# Minibinder design against a Methanoregula KaiC-like protein

The target was a KaiC-like domain-containing protein from Methanoregula, possibly a single domain of it. Its site combined a partly hydrophobic helical surface, an exposed strand edge and nearby loops.

Target sequence: MAAVHGMDIFPQKSVILIEEETGLAKSVYAQYIAADAAGAGKEVCYVTIRSADDIKNDMTRMRILPAKGFFVEEEMHGTAPGTLLDAITLHGKGDMVIVDQFSLYFLDSPLAELREGISRISAAAKTGRVFLLLIDRGVLSERHEALMRAMADGVVQITTISEGDKLKRYLNIPKMQGAGLLEKMLPFTVSEEGFLIDTRERHG

The starting binder had 73 residues and met the site mainly with its first helix and first strand.

Starting sequence: SPDEDLEKLAHILMAAALRVLKYLQENGEEVDVSVNLVVDDDLDYSVEVEGPDEERAEEVRQRILEMIEEALQ

Predicted starting complex, target first:
Amino acid sequence: MAAVHGMDIFPQKSVILIEEETGLAKSVYAQYIAADAAGAGKEVCYVTIRSADDIKNDMTRMRILPAKGFFVEEEMHGTAPGTLLDAITLHGKGDMVIVDQFSLYFLDSPLAELREGISRISAAAKTGRVFLLLIDRGVLSERHEALMRAMADGVVQITTISEGDKLKRYLNIPKMQGAGLLEKMLPFTVSEEGFLIDTRERHG
Amino acid sequence: SPDEDLEKLAHILMAAALRVLKYLQENGEEVDVSVNLVVDDDLDYSVEVEGPDEERAEEVRQRILEMIEEALQ
Repeated sequence: MAAVHGMDIFPQKSVILIEEETGLAKSVYAQYIAADAAGAGKEVCYVTIRSADDIKNDMTRMRILPAKGFFVEEEMHGTAPGTLLDAITLHGKGDMVIVDQFSLYFLDSPLAELREGISRISAAAKTGRVFLLLIDRGVLSERHEALMRAMADGVVQITTISEGDKLKRYLNIPKMQGAGLLEKMLPFTVSEEGFLIDTRERHG
Repeated sequence: SPDEDLEKLAHILMAAALRVLKYLQENGEEVDVSVNLVVDDDLDYSVEVEGPDEERAEEVRQRILEMIEEALQ
């Protein structure tokens, strides 16, 4: 099915957030996307704080067949964001880079550090790569998560709700924008001590 | 398995929607819409598209449905 294969579903040179509060659905969908892209001949790097065996076991349970060109990179000891950023921007390869549990790398980061991290990822994306950042909503502060959404080129939001005895999966795509456009749309100031968003424009 | 079928269908819906949005944006068409996809454990699904231009939103919705139909064949 050429219409839904891999890299053709996201803008070129983009940073995309895939958000879910609690659950593994975002990882499963990213794994489907990765397998499709690899099957189409793209190089896909799946970065995880977990073990590579855990990812492979999850994919086996869902009958997602890894193709050649799909690689799992372990960053299990990368609680510091600098280590992750070096691995995926300076040393890493791939037409598509998926960072599972991205939120966990920035738990103690001030906003300025997160902004710098996203800026580095965006710069790396401009070399011809697509970054999928899997976000555990609620793990970082609301301001951190709003910053990531403001800087990303696109956002996919996954929510699971039980209604009566039925399980419903909601997938919301609030907006998809071209690469780099968000930097022009954000009225914010960066200082040595942190990241400041100009709230006067947000409050009217 | 039922869980596997749900996740596979949800992925197809998501991929179809993203593909349509990407195509429109790359061809210079203005895409001021948001897309809401729902799938349940009976494998029933729906596609909703919202935007300031209701006719344009309905056109995008139809394109997404067509993409999903092709993917499910």

All structures and outcomes here were computed, and none was measured in a lab. Each round altered the current lead, initially the starting binder. Replaced residues are the binder's, and the partners they touched are the target's.

## Round 1: Arg19→Lys + Val35→Tyr + Leu37→Glu

Arg19 hydrogen-bonded to the target's Ala3 backbone, while Val35 and Leu37 paired with Ile173 and Leu171 along the strand edge. The variant was predicted to lose much of its affinity. No reliable pose emerged, possibly because a bulky ring and a charge disturbed the hydrophobic side of the paired strands.

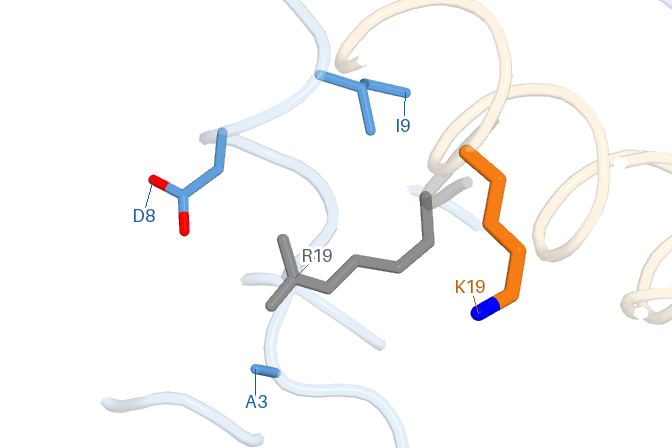
Arg19→Lys near target Ala3, Asp8 and Ile9, with the old side chain gray, the new one orange and target residues blue. Dashes in these pictures mark polar contacts in a single prediction; a bond that most other predictions lack is treated as absent in the text.

## Round 2: Lys8→Arg + Leu18→Ile + Asp41→Glu

Lys8 rested on target Tyr32, Leu18 on Ile9, Phe10, Val156 and Ile173, and Asp41 on Leu167. The set seemed binding-neutral in the model and was not kept. Ile18 traded Val156 for Met176 and the other two held their partners, as befits conservative replacements.

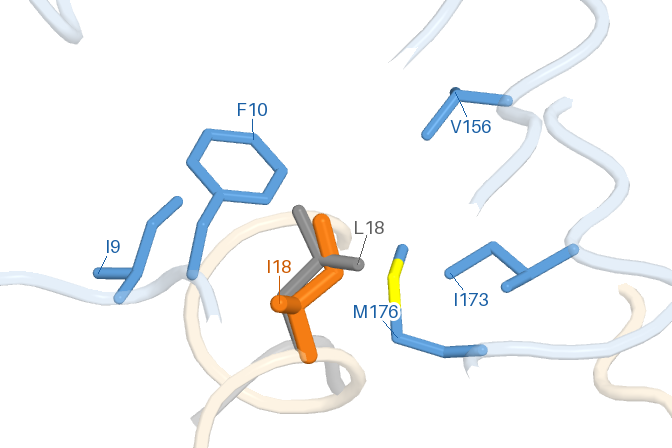
Leu18→Ile among target Ile9, Phe10, Val156, Ile173 and Met176.

## Round 3: Glu7→Leu + Met14→Phe + Arg19→Lys + Leu37→Phe

Glu7 bonded to target Tyr29 and Arg169, Met14 and Leu37 shared Leu171, and Arg19 reached Ala3. Predicted binding strongly favored the current lead. The variant could not be placed confidently. Leucine cannot make Glu7's polar bonds, and two new rings may have crowded the core.

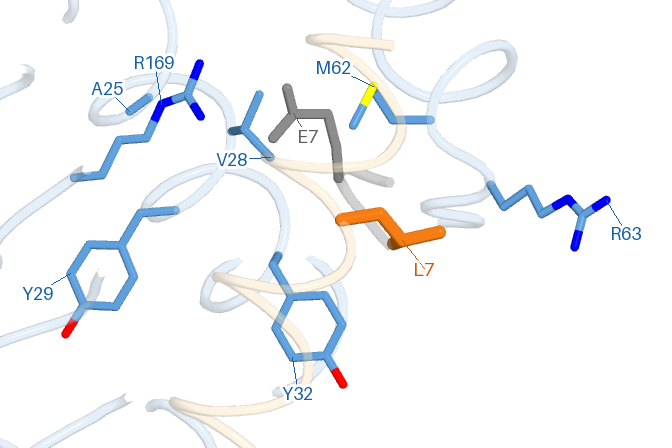
Glu7→Leu near target Tyr29 and Arg169.

## Round 4: Lys8→His + Ala15→Gly + Leu18→Gln + Arg19→Ile

Lys8 touched target Tyr32, Ala15 and Leu18 flanked Ile9, and Arg19 bonded to Ala3. A large loss of affinity was predicted. The pose was uncertain, perhaps because glycine loosened the helix and glutamine suited the hydrophobic patch poorly.

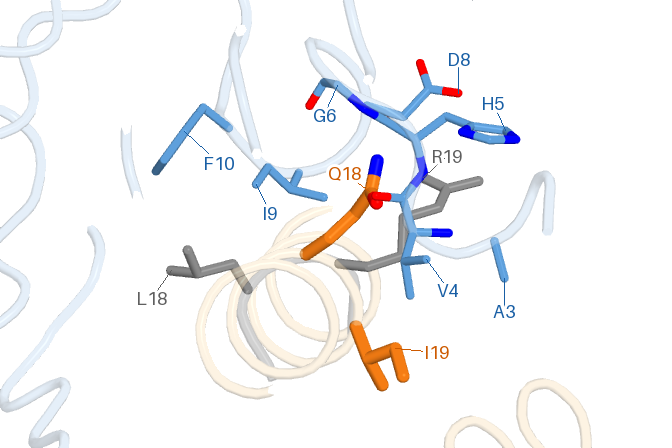
Leu18→Gln + Arg19→Ile near target Ala3, Ile9 and Phe10.

## Round 5: Glu7→Asn + Lys8→Arg + Ala71→Asp

Glu7 formed a salt bridge with target Arg169, Lys8 lay on Tyr32, and Ala71 on Val4. Modelled binding looked about unchanged, so the current lead stayed. Arg8 only grazed Tyr32 and Asp71 had no steady partner, but Asn7 hydrogen-bonded to Arg169, suggesting that a neutral amide could serve there.

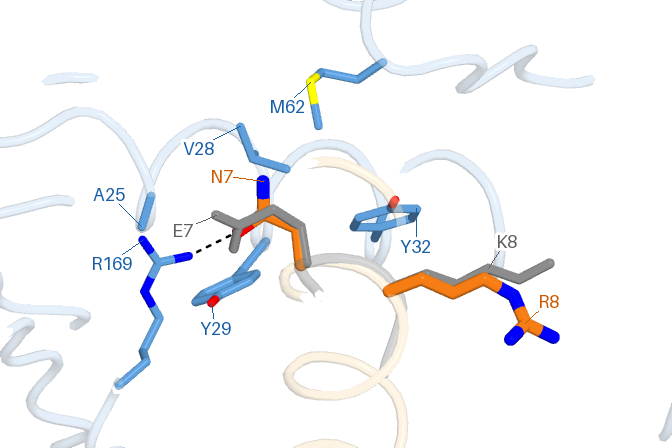
Glu7→Asn + Lys8→Arg near target Tyr29, Tyr32 and Arg169.

## Round 6: Glu7→His + Lys22→Tyr + Met67→His + Gln73→Asp

Glu7 linked target Tyr29 and Arg169, Lys22 covered Asp8, Ile9 and Phe10, and Met67 and Gln73 brushed the target's N-terminus. The current lead had a large predicted advantage. His7 lost both polar bonds, Tyr22 touched only Pro11, and the other two had no steady partners. The losses at 7 and 22 plausibly mattered most.

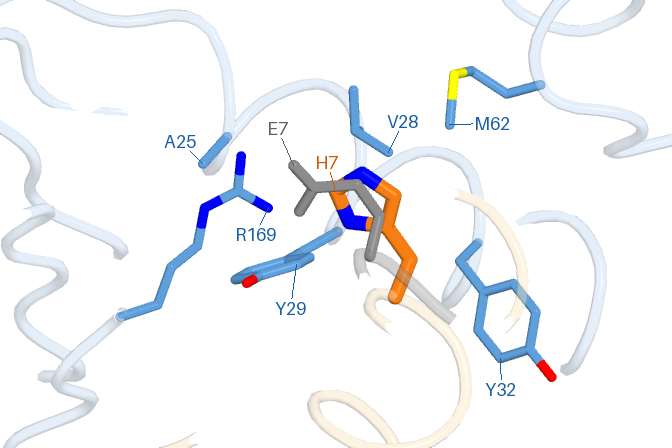
Glu7→His near target Val28, Tyr29, Met62 and Arg169.

## Round 7: Arg19→Gln + Val35→Tyr + Leu37→Ala

Arg19 held target Ala3, and Val35 and Leu37 lay against Ile173 and Leu171. Affinity was expected to fall sharply. No dependable pose was found. As in round 1, both strand residues had changed, hinting that their fit mattered.

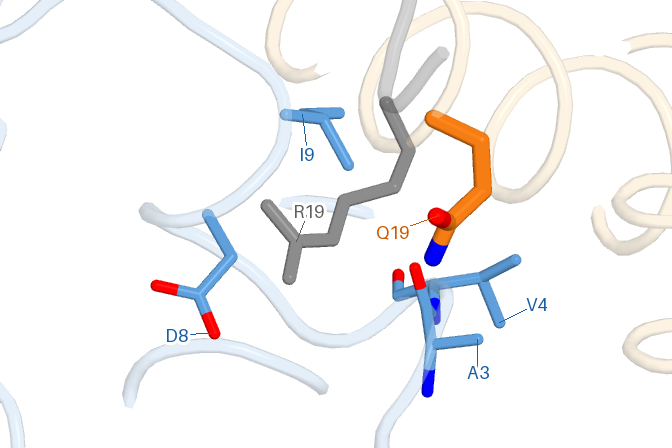
Arg19→Gln near target Ala3, Asp8 and Ile9.

## Round 8: Ala15→Met + Gln25→Arg + Glu26→Ser + Leu72→Ile

Ala15 touched target Val4 and Ile9, Gln25 touched Gln177, and Glu26 and Leu72 had no steady partners. The set appeared neutral for predicted binding and was dropped. In a shifted pose, Met15 reached Phe188 and Phe195, and Arg25 bonded to the Met176 backbone. These gains may have offset contacts lost with target Ala3, Tyr32 and Ile33.

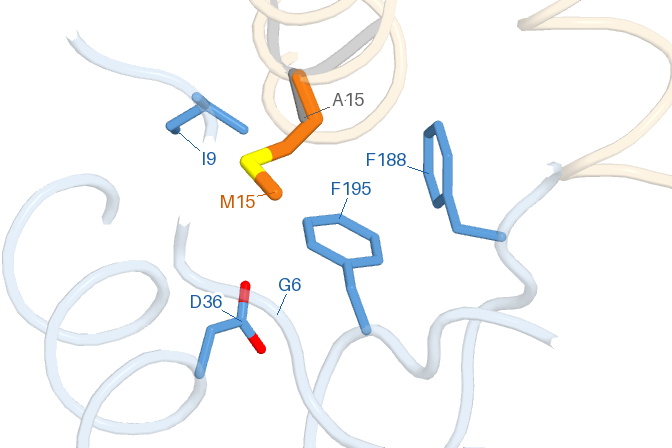
Ala15→Met near target Ile9, Phe188 and Phe195.

## Round 9: Lys8→Glu + His11→Phe + Gln25→Ala + Val38→Glu

Lys8 and His11 shared target Tyr32, Gln25 met Gln177, and Val38 lay on Lys168 and Tyr170. The computed comparison went heavily to the current lead. The variant docked differently, with Glu8 bridging to Arg63, Phe11 near Val28 and Met62, and Glu38 away from the strand edge. The altered charges may have favored this arrangement.

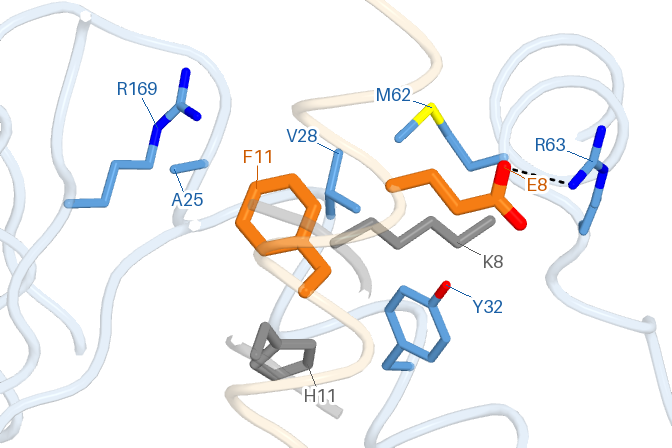
His11→Phe + Lys8→Glu near target Val28, Tyr32, Met62 and Arg63.

## Round 10: Leu6→Ala + Lys8→Ala + Ala15→Leu + Val35→Leu

Leu6 grazed target Leu167 and Arg169, Lys8 touched Tyr32, Ala15 met Val4 and Ile9, and Val35 paired with Ile173. The variant was predicted to bind far more weakly. Leu15 lost Val4, and Leu35 lost the backbone bond to Ile173. Valine's branched shape favors strands, so the pairing may have frayed without it.

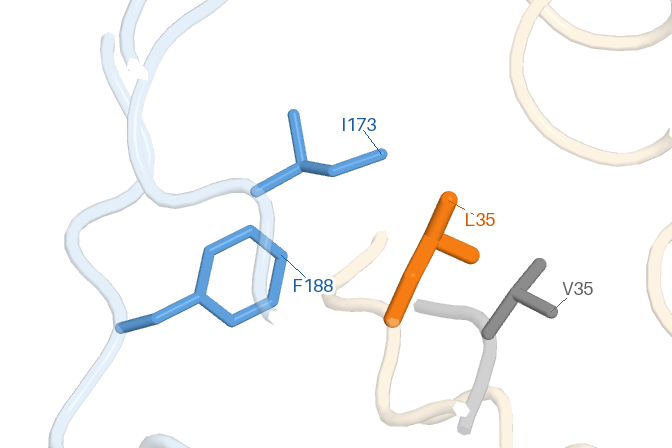
Val35→Leu near target Ile173 and Phe188.

## Round 11: Glu4→Met + Glu7→Asp + Asp42→Gln + Leu72→Ile

Glu4, Glu7 and Asp42 formed salt bridges with target Arg63, Arg169 and Lys166 respectively, while Leu72 had no steady partner. The set seemed to hurt modelled binding badly. Without a trustworthy pose the cause was unclear, though two acids facing basic target residues had been removed.

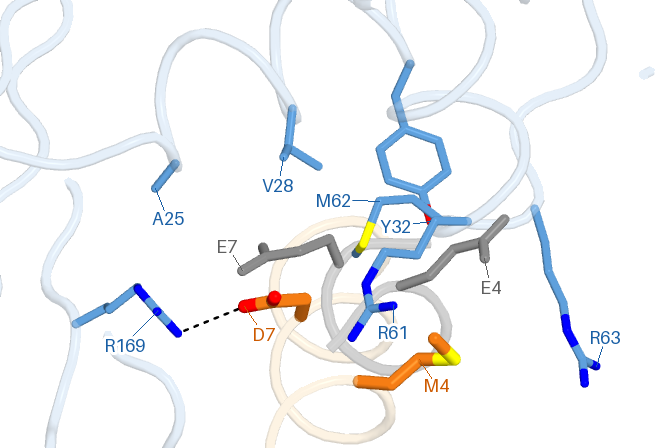
Glu7→Asp + Glu4→Met near target Met62, Arg63 and Arg169.

## Round 12: Glu4→Asn + Glu7→Asp + Arg19→Lys + Asp41→Glu

Glu4 touched target Met62 and Arg63, Glu7 bonded to Tyr29 and Arg169, Arg19 to Ala3, and Asp41 to Leu167. The predicted advantage went to the variant, which became the current lead.

Asn4 gave up Arg63, while the shorter Asp7 kept both polar bonds. Lys19 added Ile9 and a salt bridge to Asp8, and Glu41 added Lys166. Binder Lys22 also bridged to target Asp8. Better charge pairing may explain the gain, though no replacement was tested alone. Asp7 and Lys19 had both appeared in poorly scoring sets, which shows how accompanying changes can mask a usable residue.

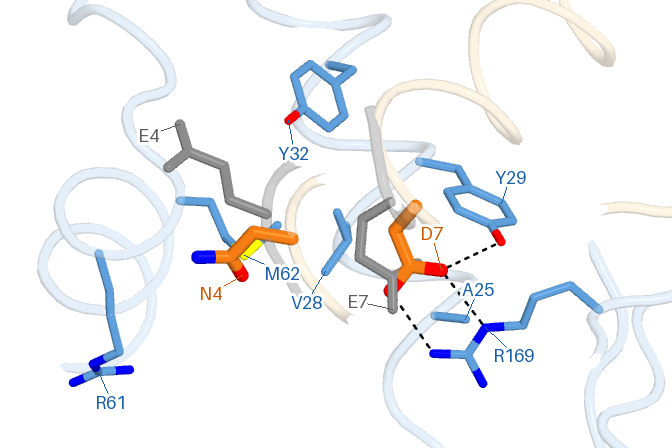
Glu7→Asp + Glu4→Asn near target Tyr29, Met62 and Arg169.

## Round 13: Leu6→Met + Ala17→Glu + Glu41→Pro + Ala71→Lys

Leu6 lay on target Leu167 and Arg169, Ala17 grazed Ile173, Glu41 paired with Leu167, and Ala71 touched Val4. A steep drop in affinity was predicted. No pose was convincing. Proline lacks a backbone NH for pairing, and Glu17 may have put a charge against a hydrophobic surface.

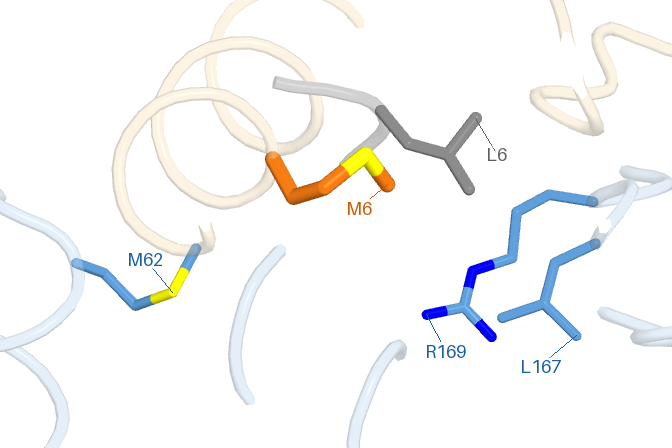
Leu6→Met near target Leu167 and Arg169.

## Round 14: Lys8→Asp + Ala16→Arg + Leu18→Gly

Lys8 rested on target Tyr32, Ala16 brushed Val4, and Leu18 filled the patch around Ile9, Phe10 and Ile173. The set looked very damaging to predicted binding. The pose shifted, and all three new residues made only glancing contact. Emptying the hydrophobic patch was a likely cause.

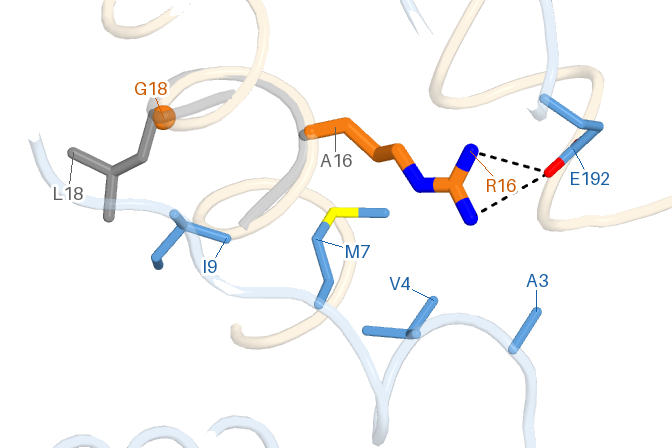
Leu18→Gly + Ala16→Arg near target Val4 and Ile9.

## Round 15: Asp3→Glu + His11→Phe + Ser34→Asn

Asp3 grazed target Leu167, His11 lay on Tyr29 and Tyr32, and Ser34 on Pro174. Computed binding favored the variant, and all three replacements were carried forward. The longer Glu3 settled on Leu167 and formed a salt bridge with Arg169, Phe11 packed against Tyr32 and Ile33, and Asn34 kept Pro174. Both the charge pair and the hydrophobic ring could have helped. Phe11 had also been in round 9, so it guaranteed nothing alone.

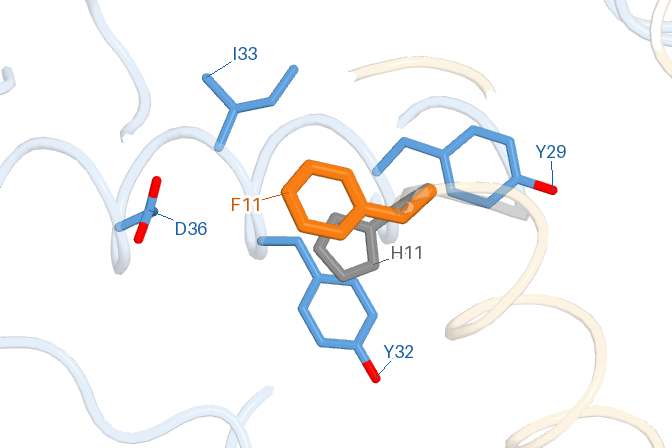
His11→Phe near target Tyr29, Tyr32 and Ile33.

## Round 16: Lys8→Pro + Phe11→Ala + Glu70→Arg

Lys8 and Phe11 shared target Tyr32, Phe11 also reached Ile33, and Glu70 had no steady partner. The variant was predicted to lose affinity. Pro8 and Ala11 still touched Tyr32, but the Ile33 contact vanished, as did the bridge from binder Glu3 to target Arg169. Proline may have distorted the helix while alanine covered less surface.

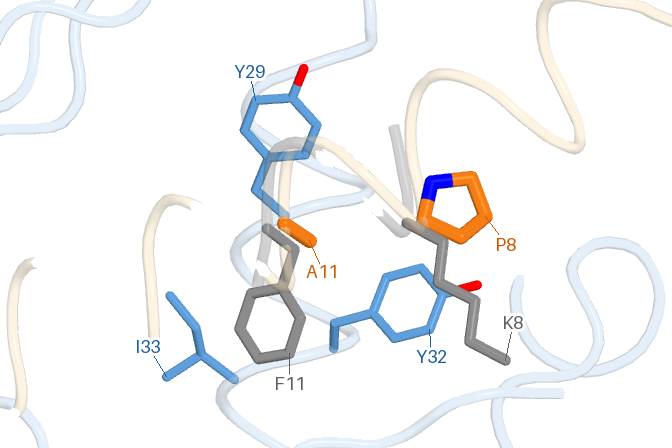
Phe11→Ala + Lys8→Pro near target Tyr29, Tyr32 and Ile33.

## Round 17: Asn4→Tyr + Asp7→Val + Lys8→Asn + Glu41→Tyr

Asn4 touched target Met62, Asp7 bonded to Tyr29 and Arg169, Lys8 lay on Tyr32, and Glu41 paired with Leu167. The set appeared to weaken modelled binding greatly. The pose shifted, with Tyr4, Val7 and Asn8 gathering at Tyr32. Val7 and Tyr41 lost their predecessors' polar bonds, which had probably helped position the binder.

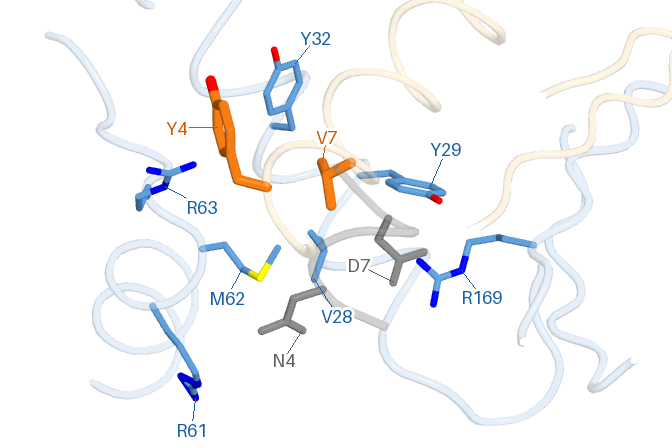
Asp7→Val + Asn4→Tyr near target Tyr29, Tyr32, Met62 and Arg169.

## Final design

The best design came from round 15 and included the round 12 replacements. Its interface was modelled with confidence, and it was predicted to bind far better than the starting binder.

Final sequence: SPENDLDKLAFILMAAALKVLKYLQENGEEVDVNVNLVVDEDLDYSVEVEGPDEERAEEVRQRILEMIEEALQ

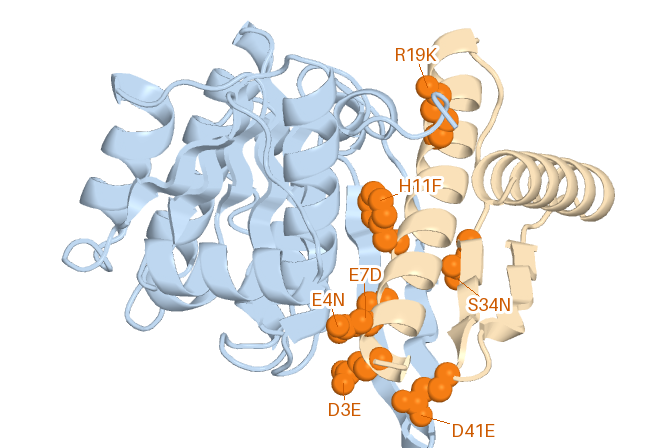
The final complex, with the target pale blue, the binder pale orange and side chains that differ from the start as orange spheres.

## What the predictions favored

Because replacements came in groups, these preferences are inferences. The predictions favored a hydrophobic helix face, with binder Phe11 on target Tyr32 and Ile33, Met14 between Tyr29 and Leu171, and leucine or isoleucine at 18 against Ile9 and Phe10. Beside it, binder Val35, Leu37, Val39 and Glu41 paired backbones with target Ile173, Leu171, Arg169 and Leu167.

At the rim, they favored complementary charges: binder Glu3 and Asp7 toward target Arg169, Asp42 toward Lys166, and lysines at 19 and 22 near Asp8. Asparagine was also tolerated at binder position 7.

They disfavored sets that replaced binder Val35 or Leu37, put glycine or glutamine at 18, removed the link from position 7 to target Arg169, or introduced proline into the first helix or at 41.